Scientist: The target is a GntR family transcriptional regulator.

Target sequence: MTDIQWSDGAPIYRQLKERVIAMMLDGILKPGDALPSVRQVAADYQLNPITVSRAYQELADENLVEKRRGLGMFMTPEAAQKLRGSERERFLNEEWPAVLERIQRLGLTIDDLLPQGKTP

Starting binder: MSPPELYRRYPALKKQLYEAVEELEETVRRGREEGTEEDPAYKRKVADILREIARLGMEIIATLFAMN

Predicted complex (target, then binder):
């Protein structure tokens, strides 16, 4: 079912890209699988085809999909492993430290609540 | 590897983490504005939120390593 609710907080093409990535991460879309065509997605979700093309191009730029001439866009073999490693690194190196910094800006800390030597 | 439930859990955990951080920021802001920072109830609330943030951070990290 395509009961999608787009949020106001991010461009539609970014939300579409993230939804495709989620399908890759949960195994619904597997390496070698074809993505639906730009035209089919645009029709199904009532989106401008340019918006869908932009989402697909960004996935291709990250080597998560690849164009196979005359056949469409396909999930690459590397995509699942790359996405899992990228998510881990982003949280550990960017998101979690930013949370700790927000706490510190309030004059607080959680250092004594964290296991030493078990976190990055 | 990551089952479908794990992938629903990870985004939900991140949402809960950021909500807890926002709640902490609001709690501190309100305590300063209202002059209630010395109240035992305020101190308990701040401590509870900090514990929840720590728990969520650790659970997210464990989840990310289980996604291999």
């Amino acid at each position: 079912m395509t009961d999608i609710q787009w949020s106001d907080g991010a461009p539609i093409y970014r939300q579409l890209k993230e939804r495709v990535i989620a399908m890759m991460l949960d195994g619904i879309l597997k390496p070698g699988d074809a993505l639906p065509s730009v035209r089919q997605v645009a029709a199904d979700y009532q989106l401008n085809p340019i918006t869908v093309s932009r989402a697909y191009q960004e996935l291709a730029d990250e080597n998560l999909v690849e164009k196979r001439r005359g056949l469409g866009m396909f999930m690459t073999p590397e995509a699942a492993q790359k996405l899992r490693g990228s998510e881990r690194e982003r949280f550990l190196n960017e998101e979690w430290p930013a949370v700790l910094e927000r706490i510190q800006r309030l004059g607080l800390t959680i250092d004594d609540l964290l296991p030493q030597g078990k976190t990055p | 590897m990551s089952p479908p439930e794990l992938y629903r859990r990870y985004p939900a955990l991140k949402k809960q983490l950021y909500e807890a951080v926002e709640e902490l920021e609001e709690t501190v802001r309100r305590g300063r504005e209202e002059g209630t920072e010395e109240d035992p109830a305020y101190k308990r609330k701040v401590a509870d939120i900090l514990r929840e943030i720590a728990r969520l951070g650790m659970e997210i990290i464990a989840t990310l390593f289980a996604m291999n």

All structures here are computed, and the effect of each edit is inferred from those predictions rather than measured.

The first candidate changes binder Tyr10 to Leu in helix 1 and Phe65 to Asn in helix 2. The tyrosine hydrogen-bonds to target Glu87, and the phenylalanine rests against target Arg88. What happens?

Colleague: Predicted affinity increases greatly, making this the running best. Leu10 has no stable partner, but Asn65 hydrogen-bonds to Arg88, and binder Pro4 and Arg8 now reach target Asp26. A polar partner may suit Arg88 better, though neither edit can be credited alone.

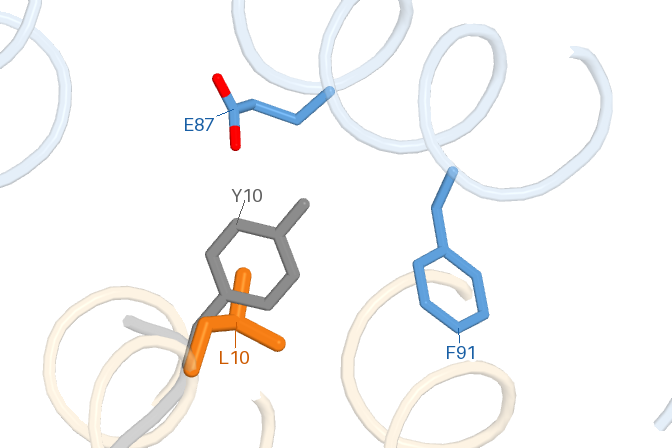
Tyr10 to Leu near target Glu87 and Phe91, with the old side chain gray, the new one orange and target residues blue. Only one of the repeated predictions is pictured each time, with dashes for its possible hydrogen bonds; the discussion ignores those that don't recur across predictions.

Scientist: What about Tyr7 to Phe and Ile53 to Thr? Binder Tyr7 touches target Leu25 and Asp26, while Ile53, in helix 2, meets target Trp96 and Ile103.

Colleague: The pair is predicted to be tolerated, without being adopted. Phe7 keeps both partners and adds target Ala22, while Thr53 shifts to target Ile110. The ring at position 7 seems to matter more than its hydroxyl.

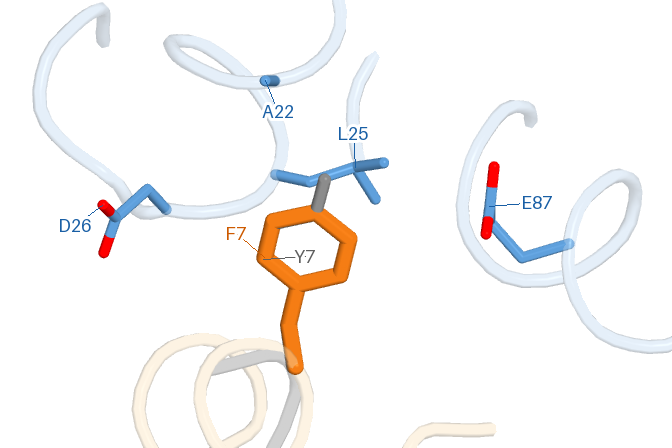
Tyr7 to Phe beside target Ala22, Leu25 and Asp26.

Scientist: And Leu24 to Ser, Leu50 to Phe and Ala54 to Ser? On the target, the first touches Ile103, Leu106 and Leu108, the second Ile110, and the third Leu113.

Colleague: Predicted affinity is about level, so the running best stands. Both serines only graze the target, but Phe50 reaches Ile103, Leu106 and Leu113, perhaps replacing the packing that Leu24 supplied.

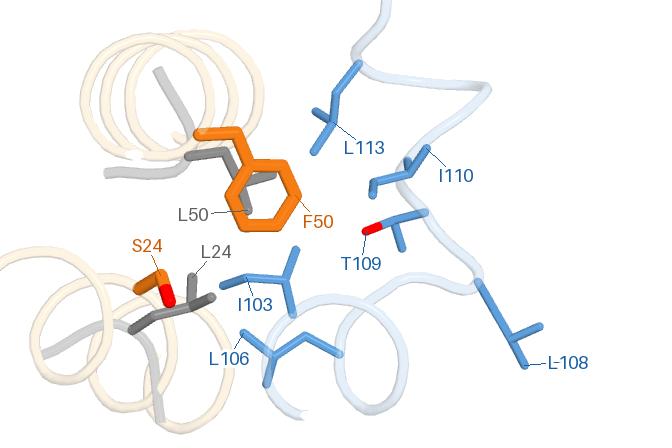
Leu50 to Phe and Leu24 to Ser among target Ile103, Leu106, Leu108, Ile110 and Leu113.

Scientist: In helix 1, Arg8 forms a salt bridge and backbone hydrogen bond with target Asp26, and Glu25 pairs with target Arg102. How do Arg8 to Leu and Glu25 to Arg fare?

Colleague: This candidate is predicted to bind far worse. Leu8 merely touches Asp26, and Arg25 puts a positive charge beside Arg102. Losing both salt bridges and adding repulsion is the likely cause.

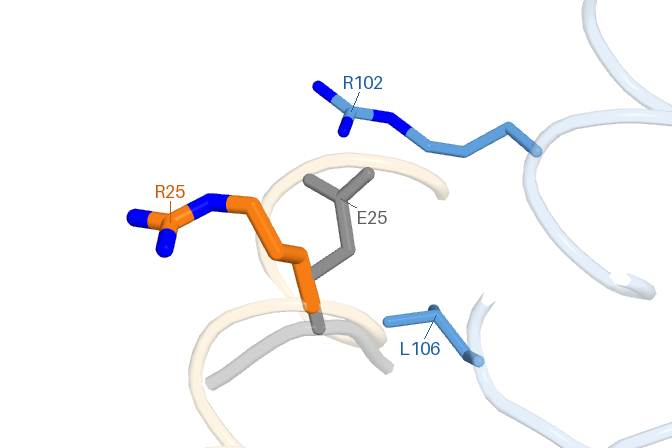
Glu25 to Arg beside target Arg102 and Leu106.

Scientist: Next come Leu10 to Tyr, Pro11 to Val and Asn68 to Gln. The first two lack stable target contacts, while Asn68, at the binder's tail, meets target Gln81, Arg84 and Gly85.

Colleague: Together they are predicted to be advantageous, and all three enter the running best. Tyr10 recovers its hydrogen bond to target Glu87, while Val11 has no lasting partner. Gln68 bonds through its backbone to Gln81, bonds to the backbone of Arg84 and lies against target Arg88. Either polar site could contribute, as could removing a proline from helix 1.

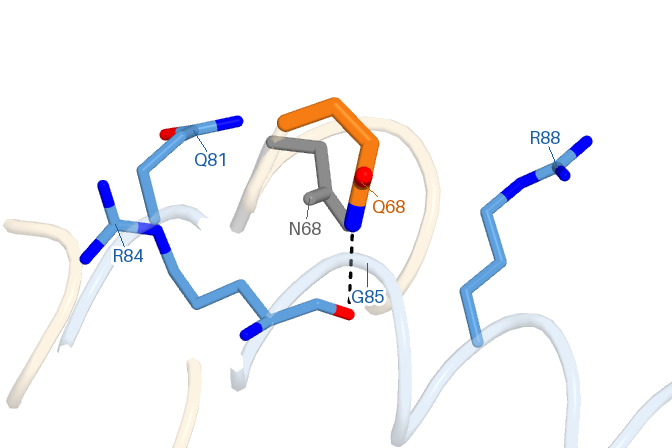
Asn68 to Gln among target Gln81, Arg84, Gly85 and Arg88.

Scientist: From there, consider Val28 to Trp, Met58 to Val and Leu64 to Tyr. Val28 touches target Leu106, Met58 target Pro115, and Leu64 target Glu87, Arg88 and Phe91.

Colleague: Predicted affinity decreases. Trp28 and Tyr64 add hydrogen bonds to the target backbone, and Val58 keeps Pro115, but Tyr64 leaves Phe91. Lost nonpolar packing may outweigh the new bonds.

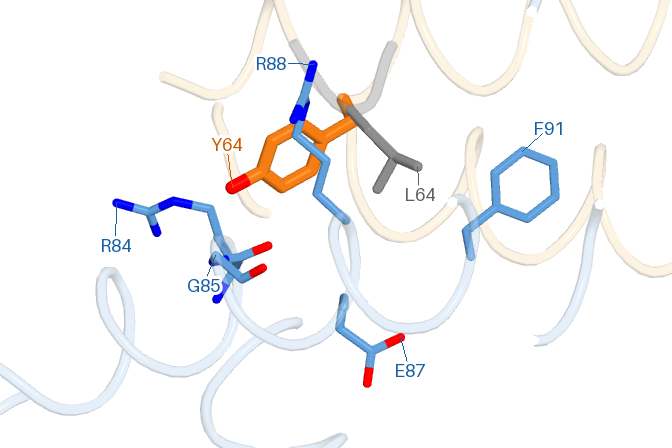
Leu64 to Tyr near target Arg84, Gly85, Arg88 and Phe91.

Scientist: What of Tyr7 to Glu with Asn65 to Tyr? Tyr7 lies on target Leu25 and Asp26, and Asn65 hydrogen-bonds to target Arg88.

Colleague: They are predicted to be severely damaging. Glu7 turns to a salt bridge with target Arg84, binder Pro3 and Pro4 lose contacts, and Tyr65 touches Arg88 without the hydrogen bond. The charge at position 7 may displace the start of helix 1.

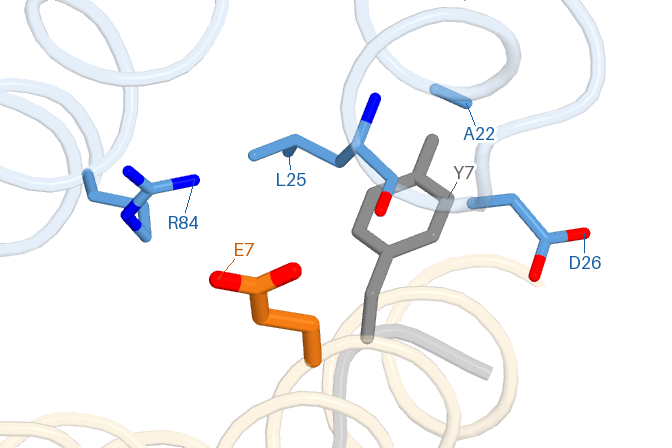
Tyr7 to Glu with target Leu25, Asp26 and Arg84.

Scientist: Midway along helix 1, Leu17 contacts target Phe91, Trp96 and Val99, and Tyr18 also meets Val99. What do Leu17 to Trp and Tyr18 to Leu do?

Colleague: Predicted affinity hardly moves, and neither is kept. Trp17 retains all three partners and adds target Glu95, while Leu18 makes only glancing contact. There appears to be room for a larger hydrophobic residue at 17.

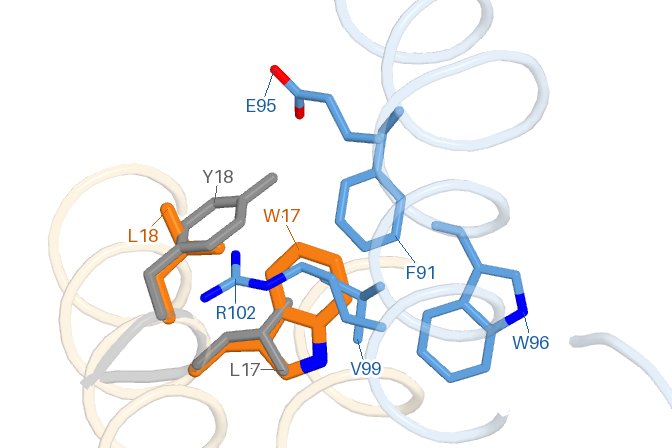
Leu17 to Trp and Tyr18 to Leu near target Phe91, Glu95, Trp96 and Val99.

Scientist: And Glu38 to Gln with Asn65 to Asp? Glu38 sits in the binder's loop without a stable target partner, while Asn65 bonds to target Arg88.

Colleague: This pair is predicted to be tolerated, leaving the running best unchanged. Gln38 stays free and Asp65 forms a salt bridge with Arg88, suggesting that a small acceptor serves here whether charged or neutral.

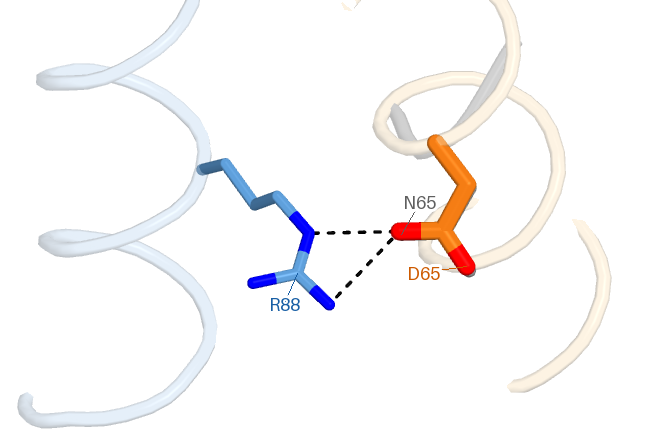
Asn65 to Asp beside target Arg88.

Scientist: Take Tyr7 to Phe, Tyr10 to Ala and Glu25 to Trp, all in helix 1. Their target partners are Leu25 and Asp26 for the first, Glu87 for the second, and Arg102 and Leu106 for the third.

Colleague: Predicted affinity is much lower. Phe7 and Trp25 spread over more of the target, but Ala10 loses Glu87 and the Arg102 salt bridge disappears. Since Phe7 is tolerated in an earlier candidate, those polar losses seem likelier causes.

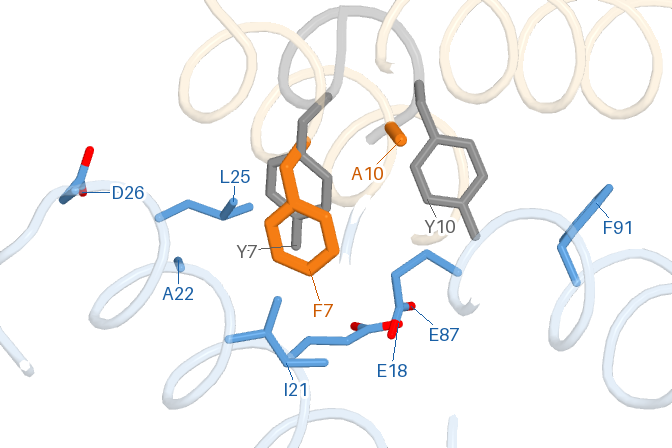
Tyr7 to Phe and Tyr10 to Ala near target Ala22, Leu25, Asp26 and Glu87.

Scientist: How about Arg8 to Lys and Leu64 to Phe? Arg8 bonds to target Asp26, and Leu64 sits against target Glu87, Arg88 and Phe91.

Colleague: The candidate is predicted to bind worse. Phe64 keeps the same partners, but Lys8 touches Asp26 without the salt bridge or hydrogen bond. Arginine's branched tip may supply a geometry that charge alone cannot.

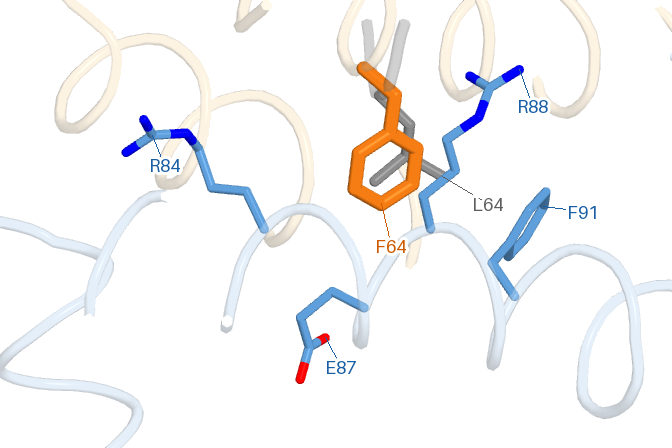
Leu64 to Phe beside target Glu87, Arg88 and Phe91.

Scientist: What follows from Val28 to Leu and Gln68 to Trp? Val28 touches target Leu106, and Gln68 meets target Gln81, Arg84 and Arg88.

Colleague: Lower predicted affinity. Leu28 adds target Leu108, but Trp68 only leans on Arg88. The tail's lost hydrogen bonds may be responsible, along with reduced packing by binder Val21, Leu24 and Val46.

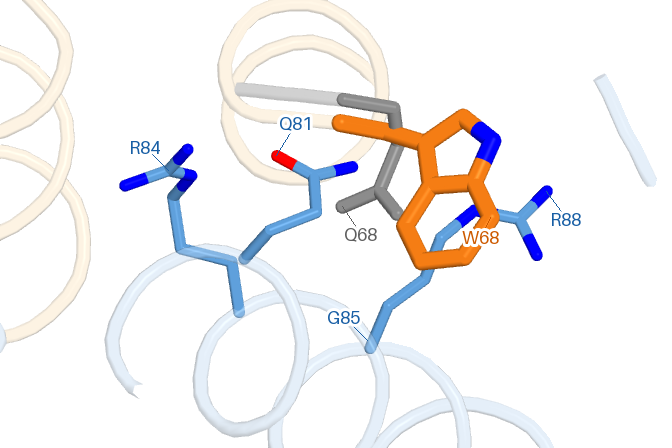
Gln68 to Trp near target Gln81, Arg84 and Arg88.

Scientist: Binder Lys14 pairs with target Glu95 and touches target Phe91, while Ala54 meets target Leu113. What about Lys14 to Asn with Ala54 to Trp?

Colleague: That candidate is predicted to bind about equally well and is not adopted. Asn14 hydrogen-bonds to Glu95, and Trp54 reaches target Trp96, Ile110 and Leu114. Added packing may offset the lost salt bridge and binder Tyr10's lost bond to target Glu87.

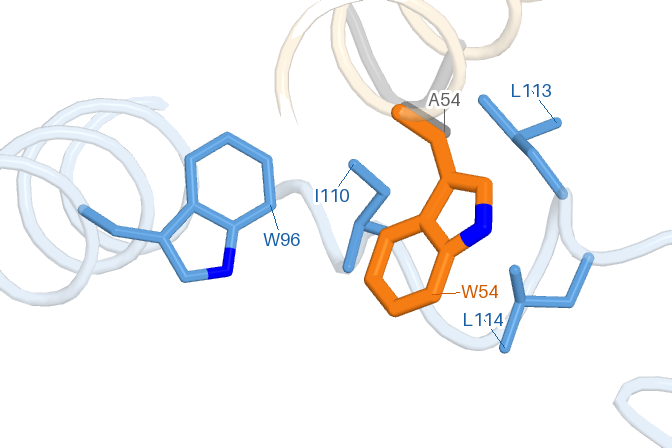
Ala54 to Trp among target Trp96, Ile110, Leu113 and Leu114.

Scientist: Now Glu25 to Asp, Ile61 to Arg and Leu64 to Val. Glu25 pairs with target Arg102, and both helix 2 residues touch target Phe91 and its neighbours.

Colleague: Predicted affinity is essentially unchanged, as is the running best. Asp25 preserves the salt bridge, Arg61 keeps target Leu92, and Val64 keeps target Arg88. The latter two leave Phe91, and the contacts don't explain why that costs so little.

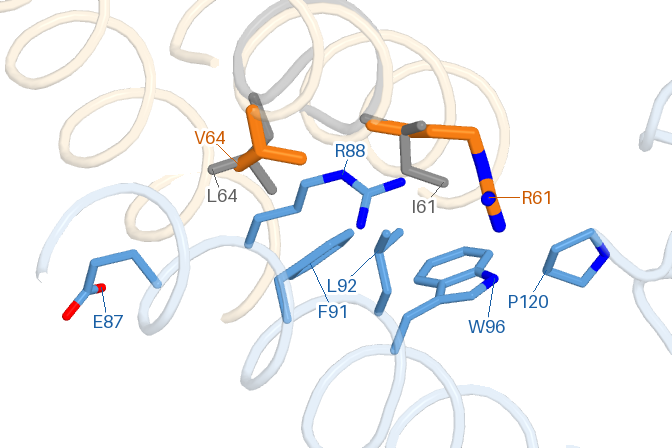
Ile61 to Arg and Leu64 to Val near target Arg88, Phe91 and Leu92.

Scientist: And Tyr7 to Ile, Ile53 to Met and Asn65 to Lys? Tyr7 covers target Leu25 and Asp26, Ile53 meets target Trp96 and Ile103, and Asn65 bonds to target Arg88.

Colleague: Predicted affinity decreases sharply. Ile7 and Lys65 find no lasting partners, and Met53 keeps only Ile103. Losing the ring probably loosens the start of helix 1, and Arg88 may repel the lysine.

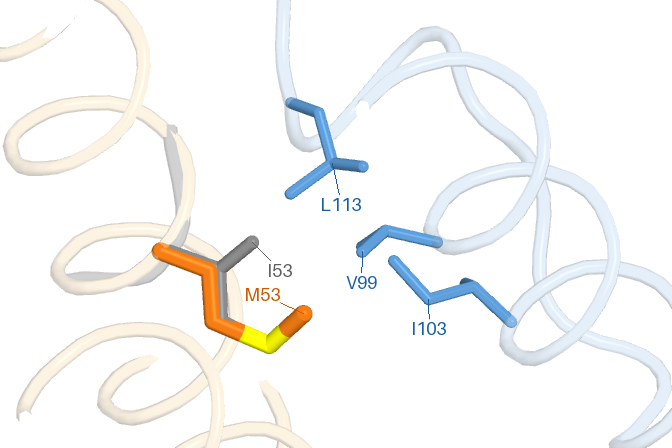
Ile53 to Met near target Val99, Ile103 and Leu113, with the old binder overlaid on the new pose.

Scientist: At the binder's tail, Met67 and Gln68 both hydrogen-bond with target Arg84, and Gln68 also meets target Gln81 and Arg88. How do Met67 to Gln and Gln68 to Lys fare?

Colleague: The pair is predicted to be damaging. Gln67 preserves the methionine's contacts, but Lys68 disengages, plausibly because a positive side chain is unwelcome near two arginines.

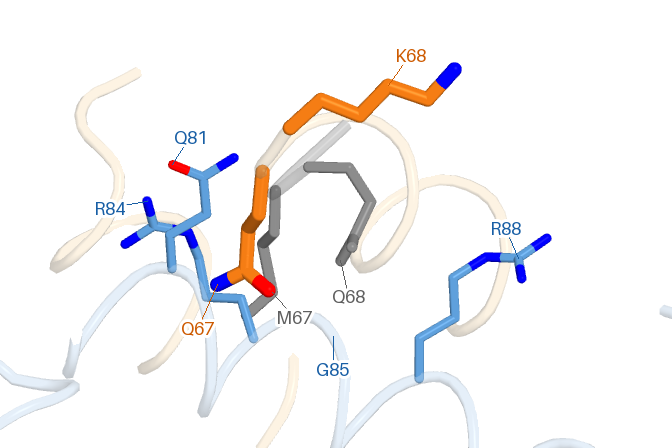
Gln68 to Lys and Met67 to Gln near target Gln81, Arg84 and Arg88.

Scientist: What about Lys14 to Arg and Arg51 to Met? Lys14 contacts target Glu95 and Phe91, and Arg51, in helix 2, rests on target Leu113.

Colleague: They are predicted to be tolerated but aren't carried forward. Arg14 keeps the Glu95 salt bridge while leaving Phe91, and Met51 still touches Leu113, so the main interactions appear preserved.

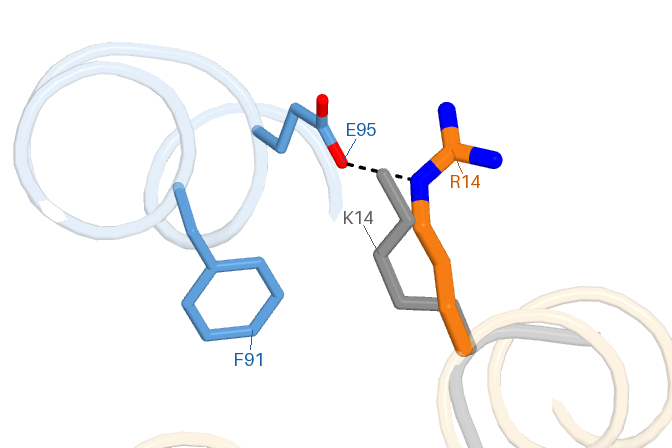
Lys14 to Arg beside target Phe91 and Glu95.

Scientist: Consider Arg8 to Glu and Leu17 to Thr. Arg8 pairs with target Asp26, and Leu17 nestles against target Phe91, Trp96 and Val99.

Colleague: This one is predicted to bind much worse. Glu8 loses contact, probably repelled by Asp26, and the smaller, more polar Thr17 reaches only Val99. Both could contribute.

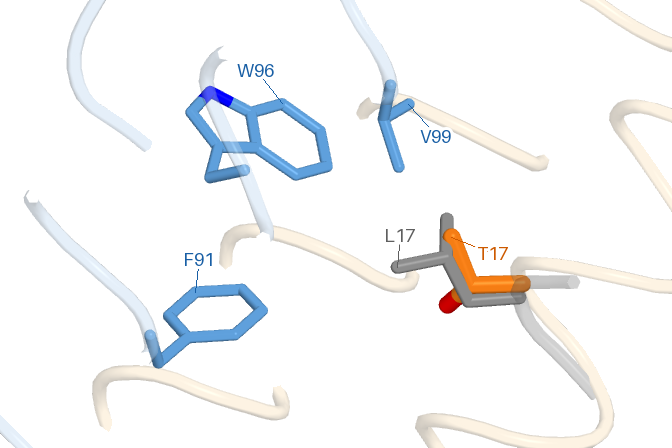
Leu17 to Thr near target Phe91, Trp96 and Val99.

Scientist: And Asp39 to Glu with Arg51 to Glu? Asp39, in the binder's loop, has no regular target contact, and Arg51 touches target Leu113.

Colleague: Predicted affinity stays similar, so neither is retained. Glu39 remains free and Glu51 still meets Leu113, suggesting that this contact depends little on charge.

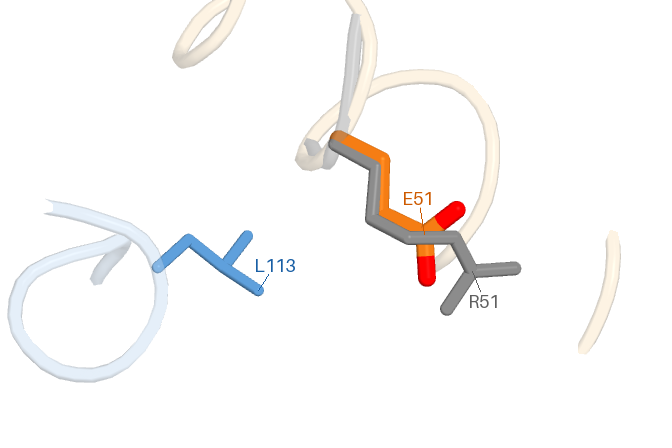
Arg51 to Glu beside target Leu113.

Scientist: Which design is best overall?

Colleague: The fifth candidate, which is predicted to bind far better than the start. It carries Pro11 to Val, Phe65 to Asn and Asn68 to Gln, with Tyr10 restored.

Final binder: MSPPELYRRYVALKKQLYEAVEELEETVRRGREEGTEEDPAYKRKVADILREIARLGMEIIATLNAMQ

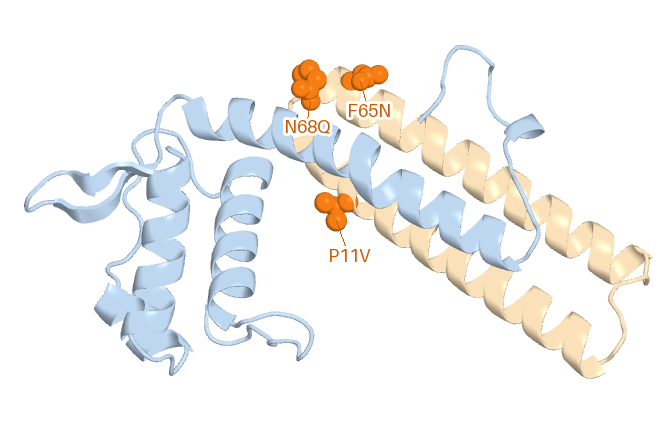
The final complex, with the target pale blue, the binder pale orange and side chains that differ from the start as orange spheres.

Scientist: So what does this target want from a binder?

Colleague: The predictions favor a hydrophobic middle flanked by matched polar contacts, though grouped edits leave individual roles uncertain. Binder positions 17, 24, 50, 53, 61 and 64 cover the target's nonpolar surface from Phe91 to Ile110. This region accepts considerable variation, but seems to prefer a large hydrophobic residue at 17 and an aliphatic one at 64.

Around it, they favor an aromatic ring at 7 against target Leu25, arginine at 8 for target Asp26, tyrosine at 10 for target Glu87, a hydrogen-bond donor at 14 for target Glu95, and an acid at 25 for target Arg102. Near target Arg84 and Arg88, they favor Asn or Asp at 65 and Gln at 68. They argue against removing the ring at 7, the arginine at 8 or the acid at 25, and against lysine or bulky aromatics at 65 and 68.